# Side-chain replacements in a minibinder against FlmC

The target was the flagellin modification protein FlmC from Pseudomonadota. Its site combined loops and helices into a largely nonpolar surface, rich in proline, methionine and leucine.

Target sequence: MSYKVFIQARMSSNRLPGKVLMPFGGKPIIRHVVDAARLDRAVVLTSLEPSDDPLVAYLKAEGITYFRGSLNDVYGRFCDAINHYNLTWVMRICADSPLIPAHLLRAMENIERGDADIITNVHPRSFPKGHSVEIIRAQTMLDVSDDQLTDADREHVTPYFYRNADRFKIISVTQPTDMSDQDMAVDTREDYDRLNSMSGTKILYDPARWEVS

Starting minibinder, 92 residues: GKLMKIFKIVEEMIKEVDELYKYIMRYAMFKVKQIFKVRDDSDIMEELLEELKEFLEVVDEQMEKEGIKNGKMKELIELVKEILEEIREEKE

All structures and binding outcomes described here were predicted by computation, and none was measured.

The starting binder met the site with two helices. Helix 2 lay across target loop residues between Met11 and Pro28 and a helical stretch from Pro50 to Tyr58. Helix 3 shared part of the loop surface, including target Met22, and also reached target Arg189 and Tyr192.

## The contact faces of helices 2 and 3

Replacing binder Val58 with Met was predicted to make the design bind far better. Valine had rested against target Met22, Arg189 and Tyr192, while methionine gave up Tyr192 and reached Leu16. The longer nonpolar side chain probably filled space that valine left open. Binder Ile24 also gained target Met22 as binder Phe55 lost it, and binder Glu61 no longer lay near the like charge of target Asp193. Met58 was carried forward.

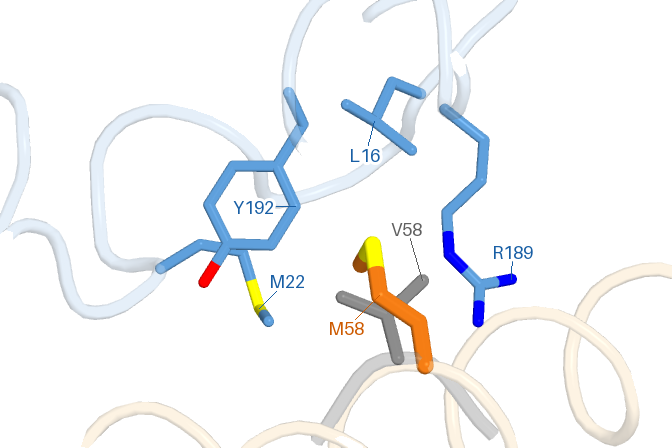
Binder Val58 to Met, with the old side chain in gray, the new one in orange, and target Leu16, Met22, Arg189 and Tyr192 in blue. Here and below, any dashes link polar atoms that lie close in one sampled model; only those that persist from model to model count as bonds in the text.

The Tyr23 to Arg variant was expected to bind far more weakly than the best design so far. The binder's tyrosine had lain against target Ala57 and Tyr58, but the variant could not be placed reliably on the target. Trading an aromatic ring for a flexible, charged chain may have suited this patch poorly, although there were no new contacts to inspect. Tyr23 stayed.

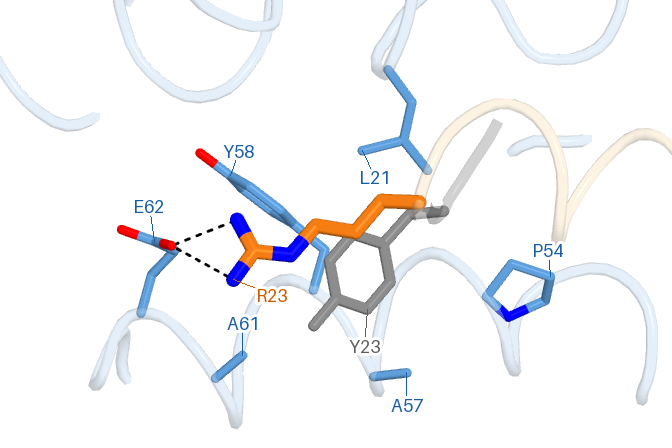
Binder Tyr23 to Arg, shown with target Leu21, Pro54, Ala57 and Tyr58.

Arg26 to Ala together with Met58 to Phe had a favorable predicted effect on binding. At binder position 26, alanine touched target Pro54 as arginine had. Phenylalanine kept methionine's contacts with target Leu16, Met22 and Arg189 and added Tyr192, suggesting that a broad ring covered this patch more fully. Elsewhere, binder Leu20 gained target Tyr58 and binder Phe55 regained target Met22. The benefit could not be assigned to either replacement alone, and both were carried forward.

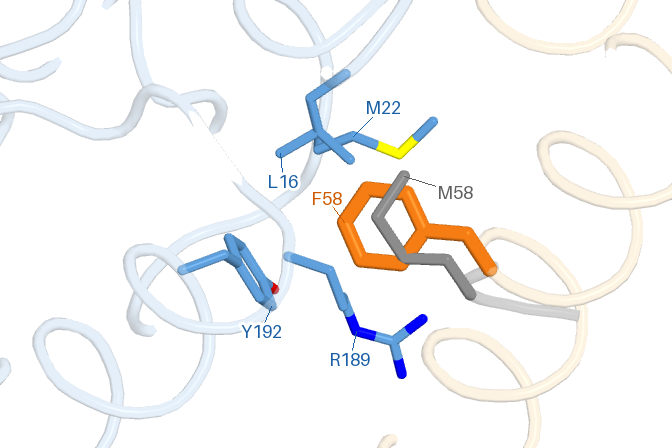
Binder Met58 to Phe among target Leu16, Met22, Arg189 and Tyr192.

The variant combining Ala26 to Arg with Tyr27 to Thr was modelled as binding far less tightly than the best design so far. The restored arginine still met target Pro54. Binder Tyr27 had spanned target Met11, Pro17, Gly18, Ser51 and Pro54, whereas threonine reached only Met11. Losing the ring that bridged the target's loop and helix was the likelier cause, though it was not tested separately. Neither replacement was kept.

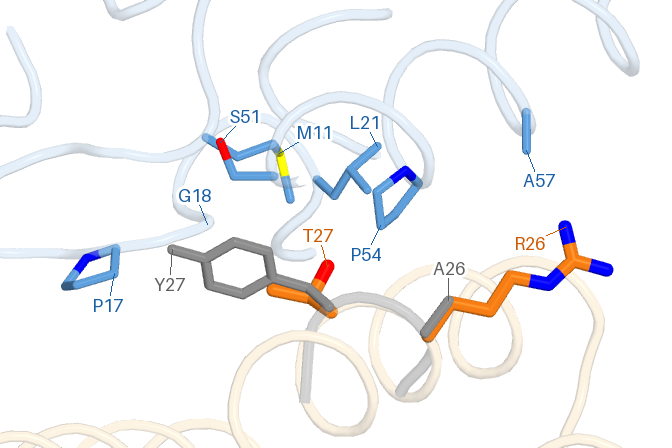
Binder Tyr27 to Thr and Ala26 to Arg, with target Met11, Pro17, Gly18, Ser51 and Pro54.

Changing binder Phe58 to Val made predicted binding far worse. Valine retained target Met22, Arg189 and Tyr192 but fell short of Leu16, and binder Glu19 came close to the like-charged target Glu62. This single replacement supported the inference that nonpolar character was not enough at position 58 without sufficient reach. Phe58 was retained.

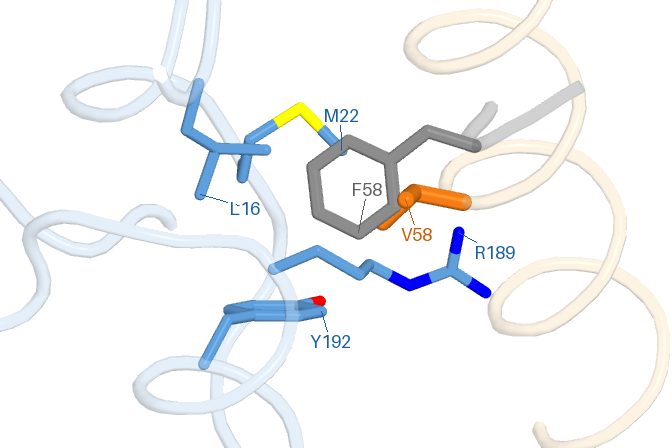
Binder Phe58 to Val beside target Leu16, Met22, Arg189 and Tyr192.

With Ile24 to Glu and Glu61 to Trp, much weaker binding was expected than for the best design so far. Binder Ile24 had touched target Leu21 and Met22, and glutamate kept only Leu21. Tryptophan lay against target Arg189, Tyr192 and Asp193 but could not reproduce the salt bridge from binder Glu61 to target Arg189. Placing a charge on a nonpolar surface and removing a charge pair could both have been costly. The variant was set aside.

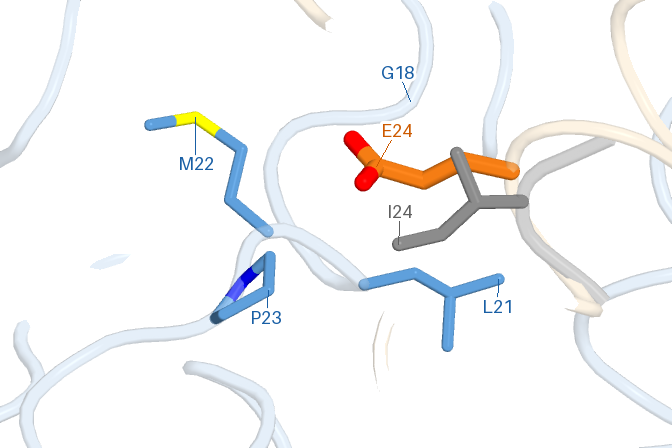
Binder Ile24 to Glu near target Gly18, Leu21, Met22 and Pro23.

The computed effect of Tyr23 to Pro with Glu46 to Arg was unfavorable. Binder position 46 made no lasting target contact with either side chain. Proline kept target Tyr58 but exchanged Ala57 for Leu21, while binder Phe55 lost target Pro17 and Met22. Proline lacks both an aromatic face and the backbone hydrogen needed for regular helical bonding, so it may have disturbed how helix 2 sat. Neither change was adopted.

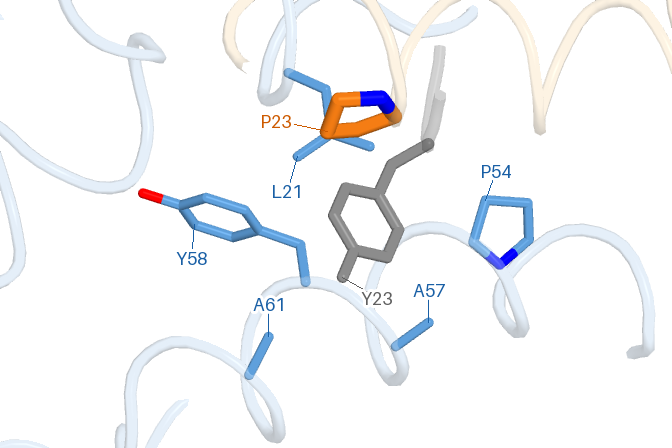
Binder Tyr23 to Pro, with target Leu21, Ala57 and Tyr58.

Pairing Tyr23 to Pro with Gln62 to Asp gave a variant predicted to bind less tightly than the best design so far. Proline again met target Leu21 and Tyr58. Aspartate preserved glutamine's hydrogen bond to target Tyr192, but its other contacts shifted from Pro23 and Tyr192 to Met22. Binder Ala26 also lost target Pro54. The shared proline was a plausible cause in both variants, although it was never isolated. This pair was dropped too.

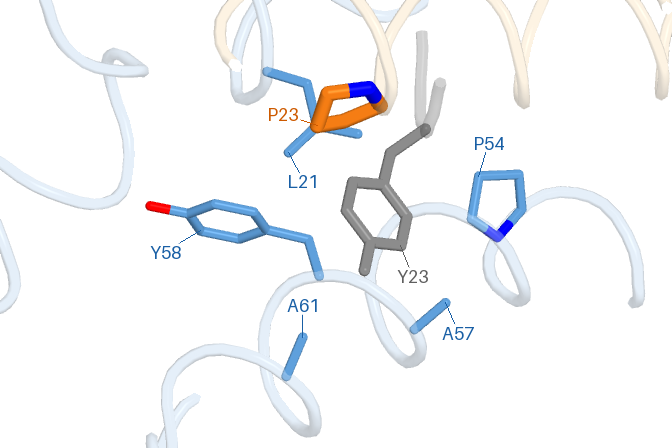
Binder Tyr23 to Pro facing target Leu21, Pro54, Ala57, Tyr58 and Ala61.

## The rim of the interface

Replacing binder Glu54 with Ile left predicted binding about the same. Glutamate had no persistent partner on the target, whereas isoleucine touched Pro17. Binder Phe55 gained target Gly18, and binder Leu20 lost target Pro23. The added nonpolar contact may have been too peripheral to matter, or offset by that loss. Glu54 stayed.

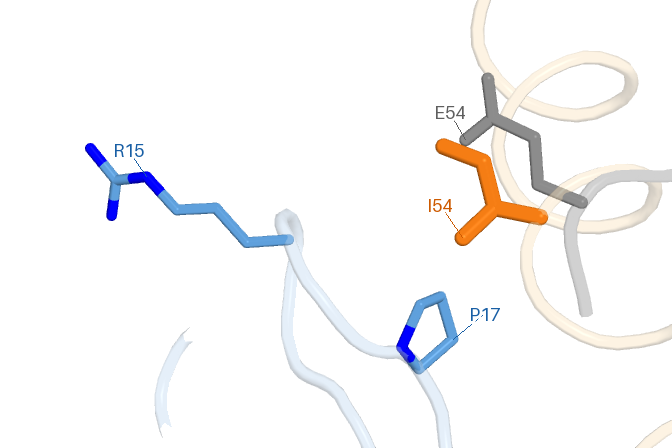
Binder Glu54 to Ile near target Arg15 and Pro17.

The variant carrying Phe30 to Gln and Gln62 to Asn was expected to bind more weakly than the best design so far. At binder position 30, glutamine kept target Pro50 and Ser51 and added Pro54. At position 62, asparagine kept the hydrogen bond to target Tyr192 and exchanged Pro23 for Met22. These contacts did not clearly explain the decline, though a polar amide may cover proline less well than a ring does. Neither replacement was retained.

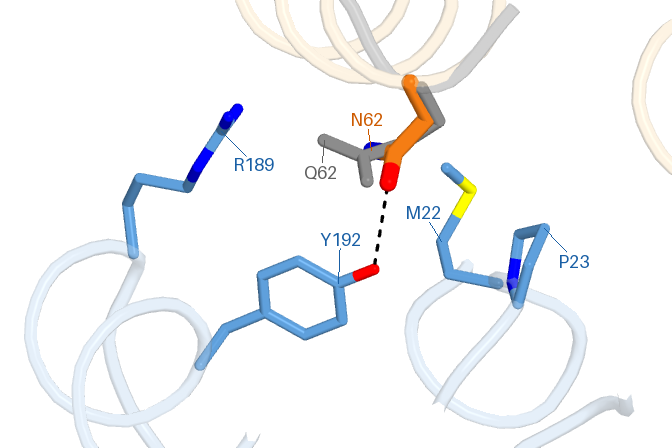
Binder Gln62 to Asn, with target Met22, Pro23, Arg189 and Tyr192.

Leu20 to Phe had essentially no computed effect on binding. The binder's leucine already touched target Pro23, Pro28 and Tyr58, and the ring extended this to Gly26 and Lys27. Leucine apparently supplied what this patch could reward, so wider coverage brought no evident benefit. Leu20 remained.

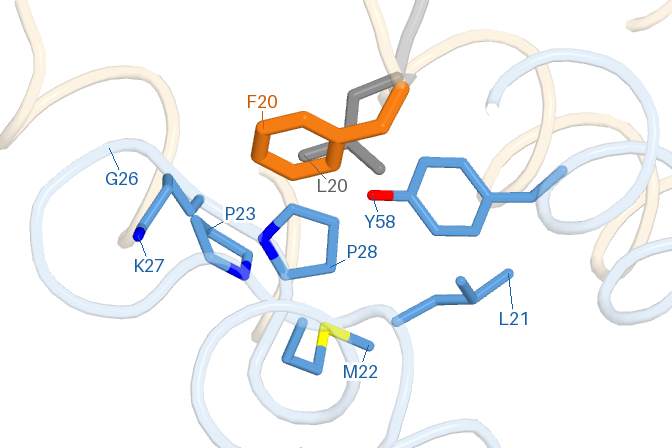
Binder Leu20 to Phe among target Pro23, Gly26, Lys27, Pro28 and Tyr58.

A variant with Val59 to Ile and Lys65 to Tyr was modelled as binding less tightly than the best design so far. Isoleucine met target Met22 as valine had. Binder Lys65 had only grazed target Asp193, and tyrosine found no stable partner. Binder Leu20 lost target Tyr58 and binder Ile24 lost target Met22, hinting that extra bulk on helix 3 altered the fit of helix 2. Both replacements were discarded.

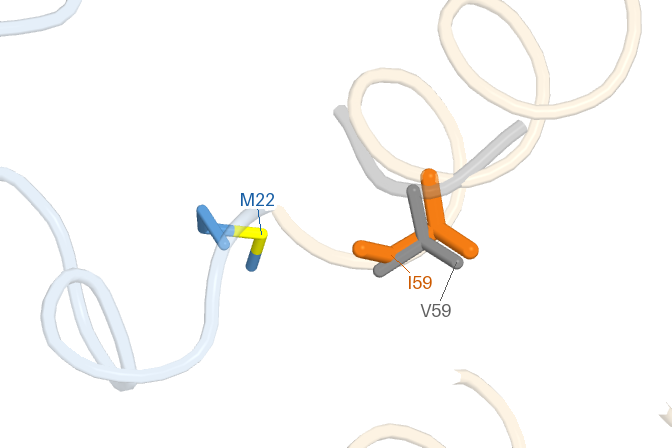
Binder Val59 to Ile beside target Met22.

## The patches around target Leu16 and Ala57

Changing binder Phe58 to Asp was predicted to make the design bind worse. Aspartate formed a salt bridge and a backbone hydrogen bond with target Arg189, but gave up the ring's contacts with Leu16, Met22 and Tyr192. Binder Phe55 and Val59 also lost target Met22. The polar bonds may have compensated in part, since the decline was smaller than with valine, but Phe58 stayed.

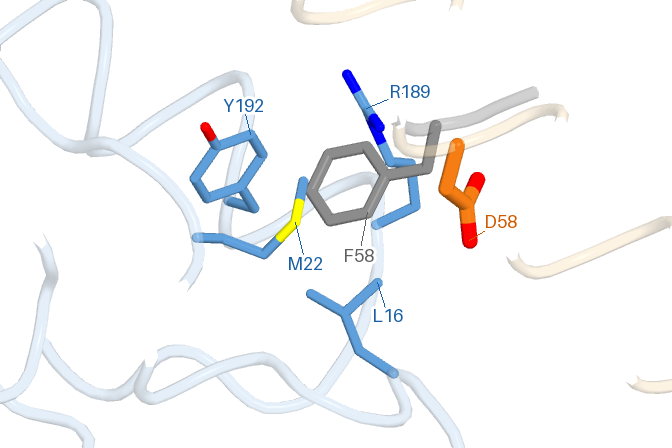
Binder Phe58 to Asp, with target Leu16, Met22, Arg189 and Tyr192.

For Tyr23 to Trp combined with Phe58 to Ser, binding was expected to be far weaker than in the best design so far. Tryptophan kept target Ala57 and Tyr58 and added Ala61. Serine hydrogen-bonded to target Arg189 but lost phenylalanine's nonpolar contacts, and binder Phe55 and Val59 again left target Met22. The small polar residue was the likelier liability, while tryptophan's own effect remained unknown. Neither was carried forward.

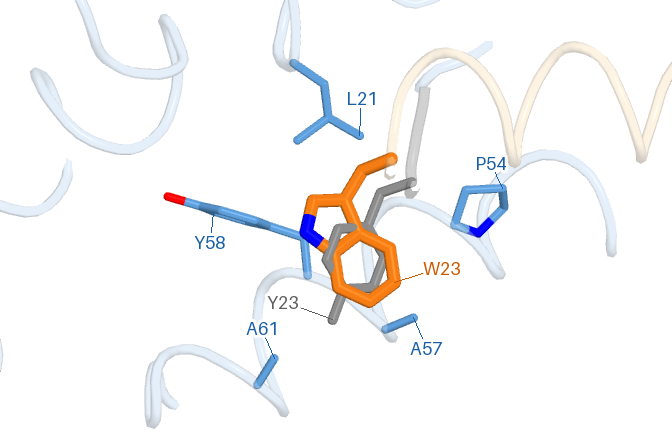
Binder Tyr23 to Trp facing target Ala57, Tyr58 and Ala61.

## Helix 2 along the target's prolines

The predicted effect of Phe30 to Met on binding was unfavorable. The binder's ring had covered target Pro50 and Ser51, whereas methionine touched only Pro50. With no other contact changing, this suggested that a flat, rigid side chain suited the spot better than a flexible nonpolar one. Methionine was not adopted.

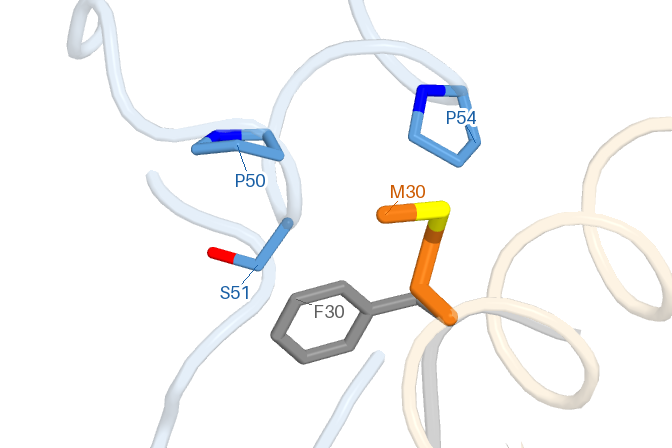
Binder Phe30 to Met near target Pro50, Ser51 and Pro54.

The variant with Tyr27 to Phe and Phe30 to Tyr was predicted to bind more tightly than the best design so far. Binder Phe27 kept target Met11, Pro17, Gly18 and Pro54 but lost Ser51, and binder Tyr30 covered target Pro50 and Ser51 as before. Binder Phe55 lost target Met22, so the contacts alone did not explain the gain. The pair kept both rings while in effect moving a hydroxyl, perhaps to a position where water could reach it more easily. Both were carried forward, with their separate contributions unresolved.

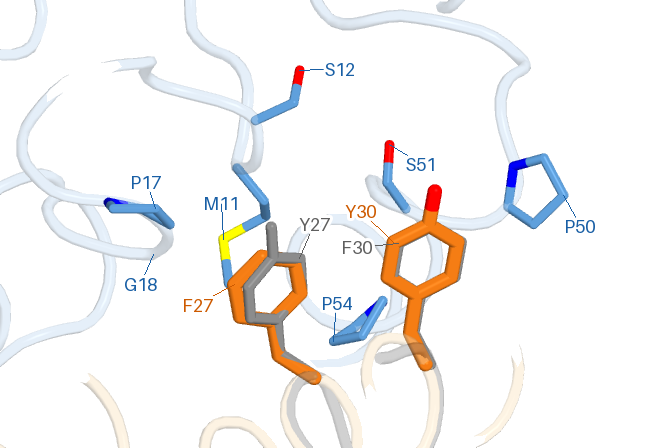
Binder Tyr27 to Phe and Phe30 to Tyr, with target Met11, Pro17, Gly18, Pro50, Ser51 and Pro54.

Introducing Tyr23 to Arg with Ile24 to Val made computed binding worse. Arginine still lay against target Ala57 and Tyr58, and valine still touched target Leu21 and Met22, so the partners themselves offered no explanation. Arginine could evidently be accommodated in this modelled complex, but both new side chains may have presented less nonpolar surface than those they replaced. Tyr23 and Ile24 stayed.

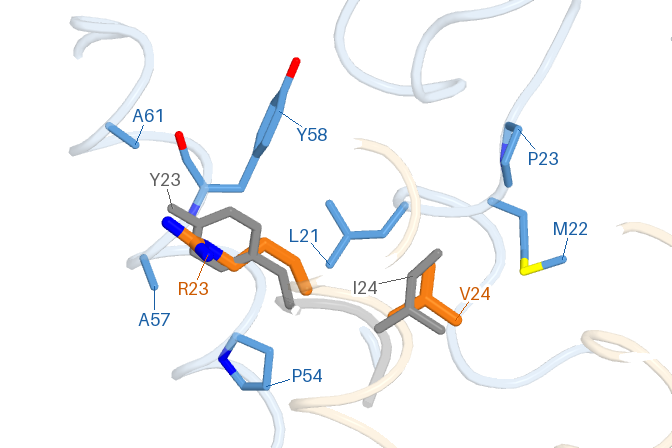
Binder Tyr23 to Arg and Ile24 to Val, with target Leu21, Met22, Ala57 and Tyr58.

The variant combining Phe27 to Arg with Glu66 to Phe was expected to bind far more weakly than the best design so far. Binder Phe27 had nestled among target Met11, Pro17, Gly18 and Pro54, while binder Glu66 only brushed target Pro23. No dependable arrangement of the new complex emerged. A charge in the nonpolar setting of position 27 was a plausible cause, but a role for position 66 could not be excluded. Neither replacement was kept.

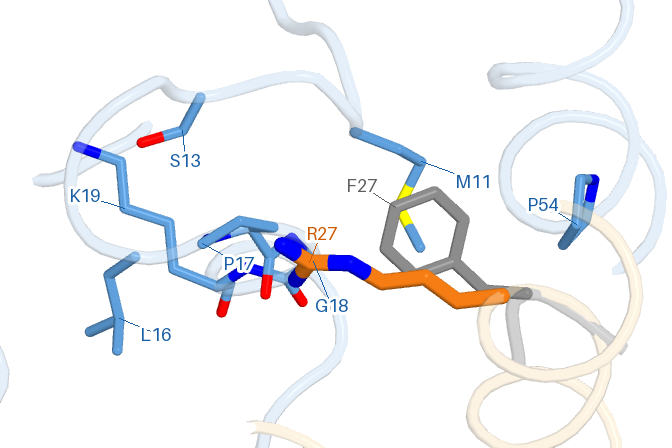
Binder Phe27 to Arg, laid onto the earlier design's pose, with target Met11, Pro17, Gly18 and Pro54.

## The interface as a whole

The best design overall carried Arg26 to Ala, Tyr27 to Phe, Phe30 to Tyr and Val58 to Phe. It was predicted to bind far better than the starting design, and its interface was modelled with confidence.

Final sequence: GKLMKIFKIVEEMIKEVDELYKYIMAFAMYKVKQIFKVRDDSDIMEELLEELKEFLEFVDEQMEKEGIKNGKMKELIELVKEILEEIREEKE

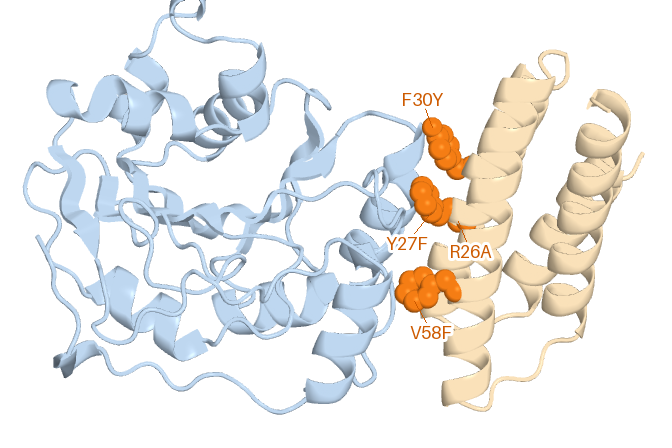
The whole final complex, with the target in pale blue, the binder in pale orange, and side chains that differ from the start as orange spheres.

On binder helix 3, the predictions favored a large nonpolar side chain at position 58, able to reach target Leu16 as well as Met22. Phenylalanine filled that role in the best design. Nearby, that design retained a salt bridge from binder Glu61 to target Arg189 and a hydrogen bond from binder Gln62 to target Tyr192, although neither position was varied alone.

On binder helix 2, they favored a row of aromatic rings: Tyr23 against target Ala57 and Tyr58, Phe27 between the target's Met11 to Gly18 loop and Pro54, and Tyr30 over target Pro50 and Ser51. Nonpolar residues at binder positions 20 and 24 completed this face, and alanine sufficed at 26.

The predictions disfavored small or polar residues at binder position 58, arginine at 23 and methionine at 30. Paired replacements also cautioned against proline at 23, a charge at 24 and loss of the ring at 27. Extra contacts at positions 20 and 54 brought no predicted gain, so the favored binder was one that covered the target's central nonpolar patches with well-fitted rings.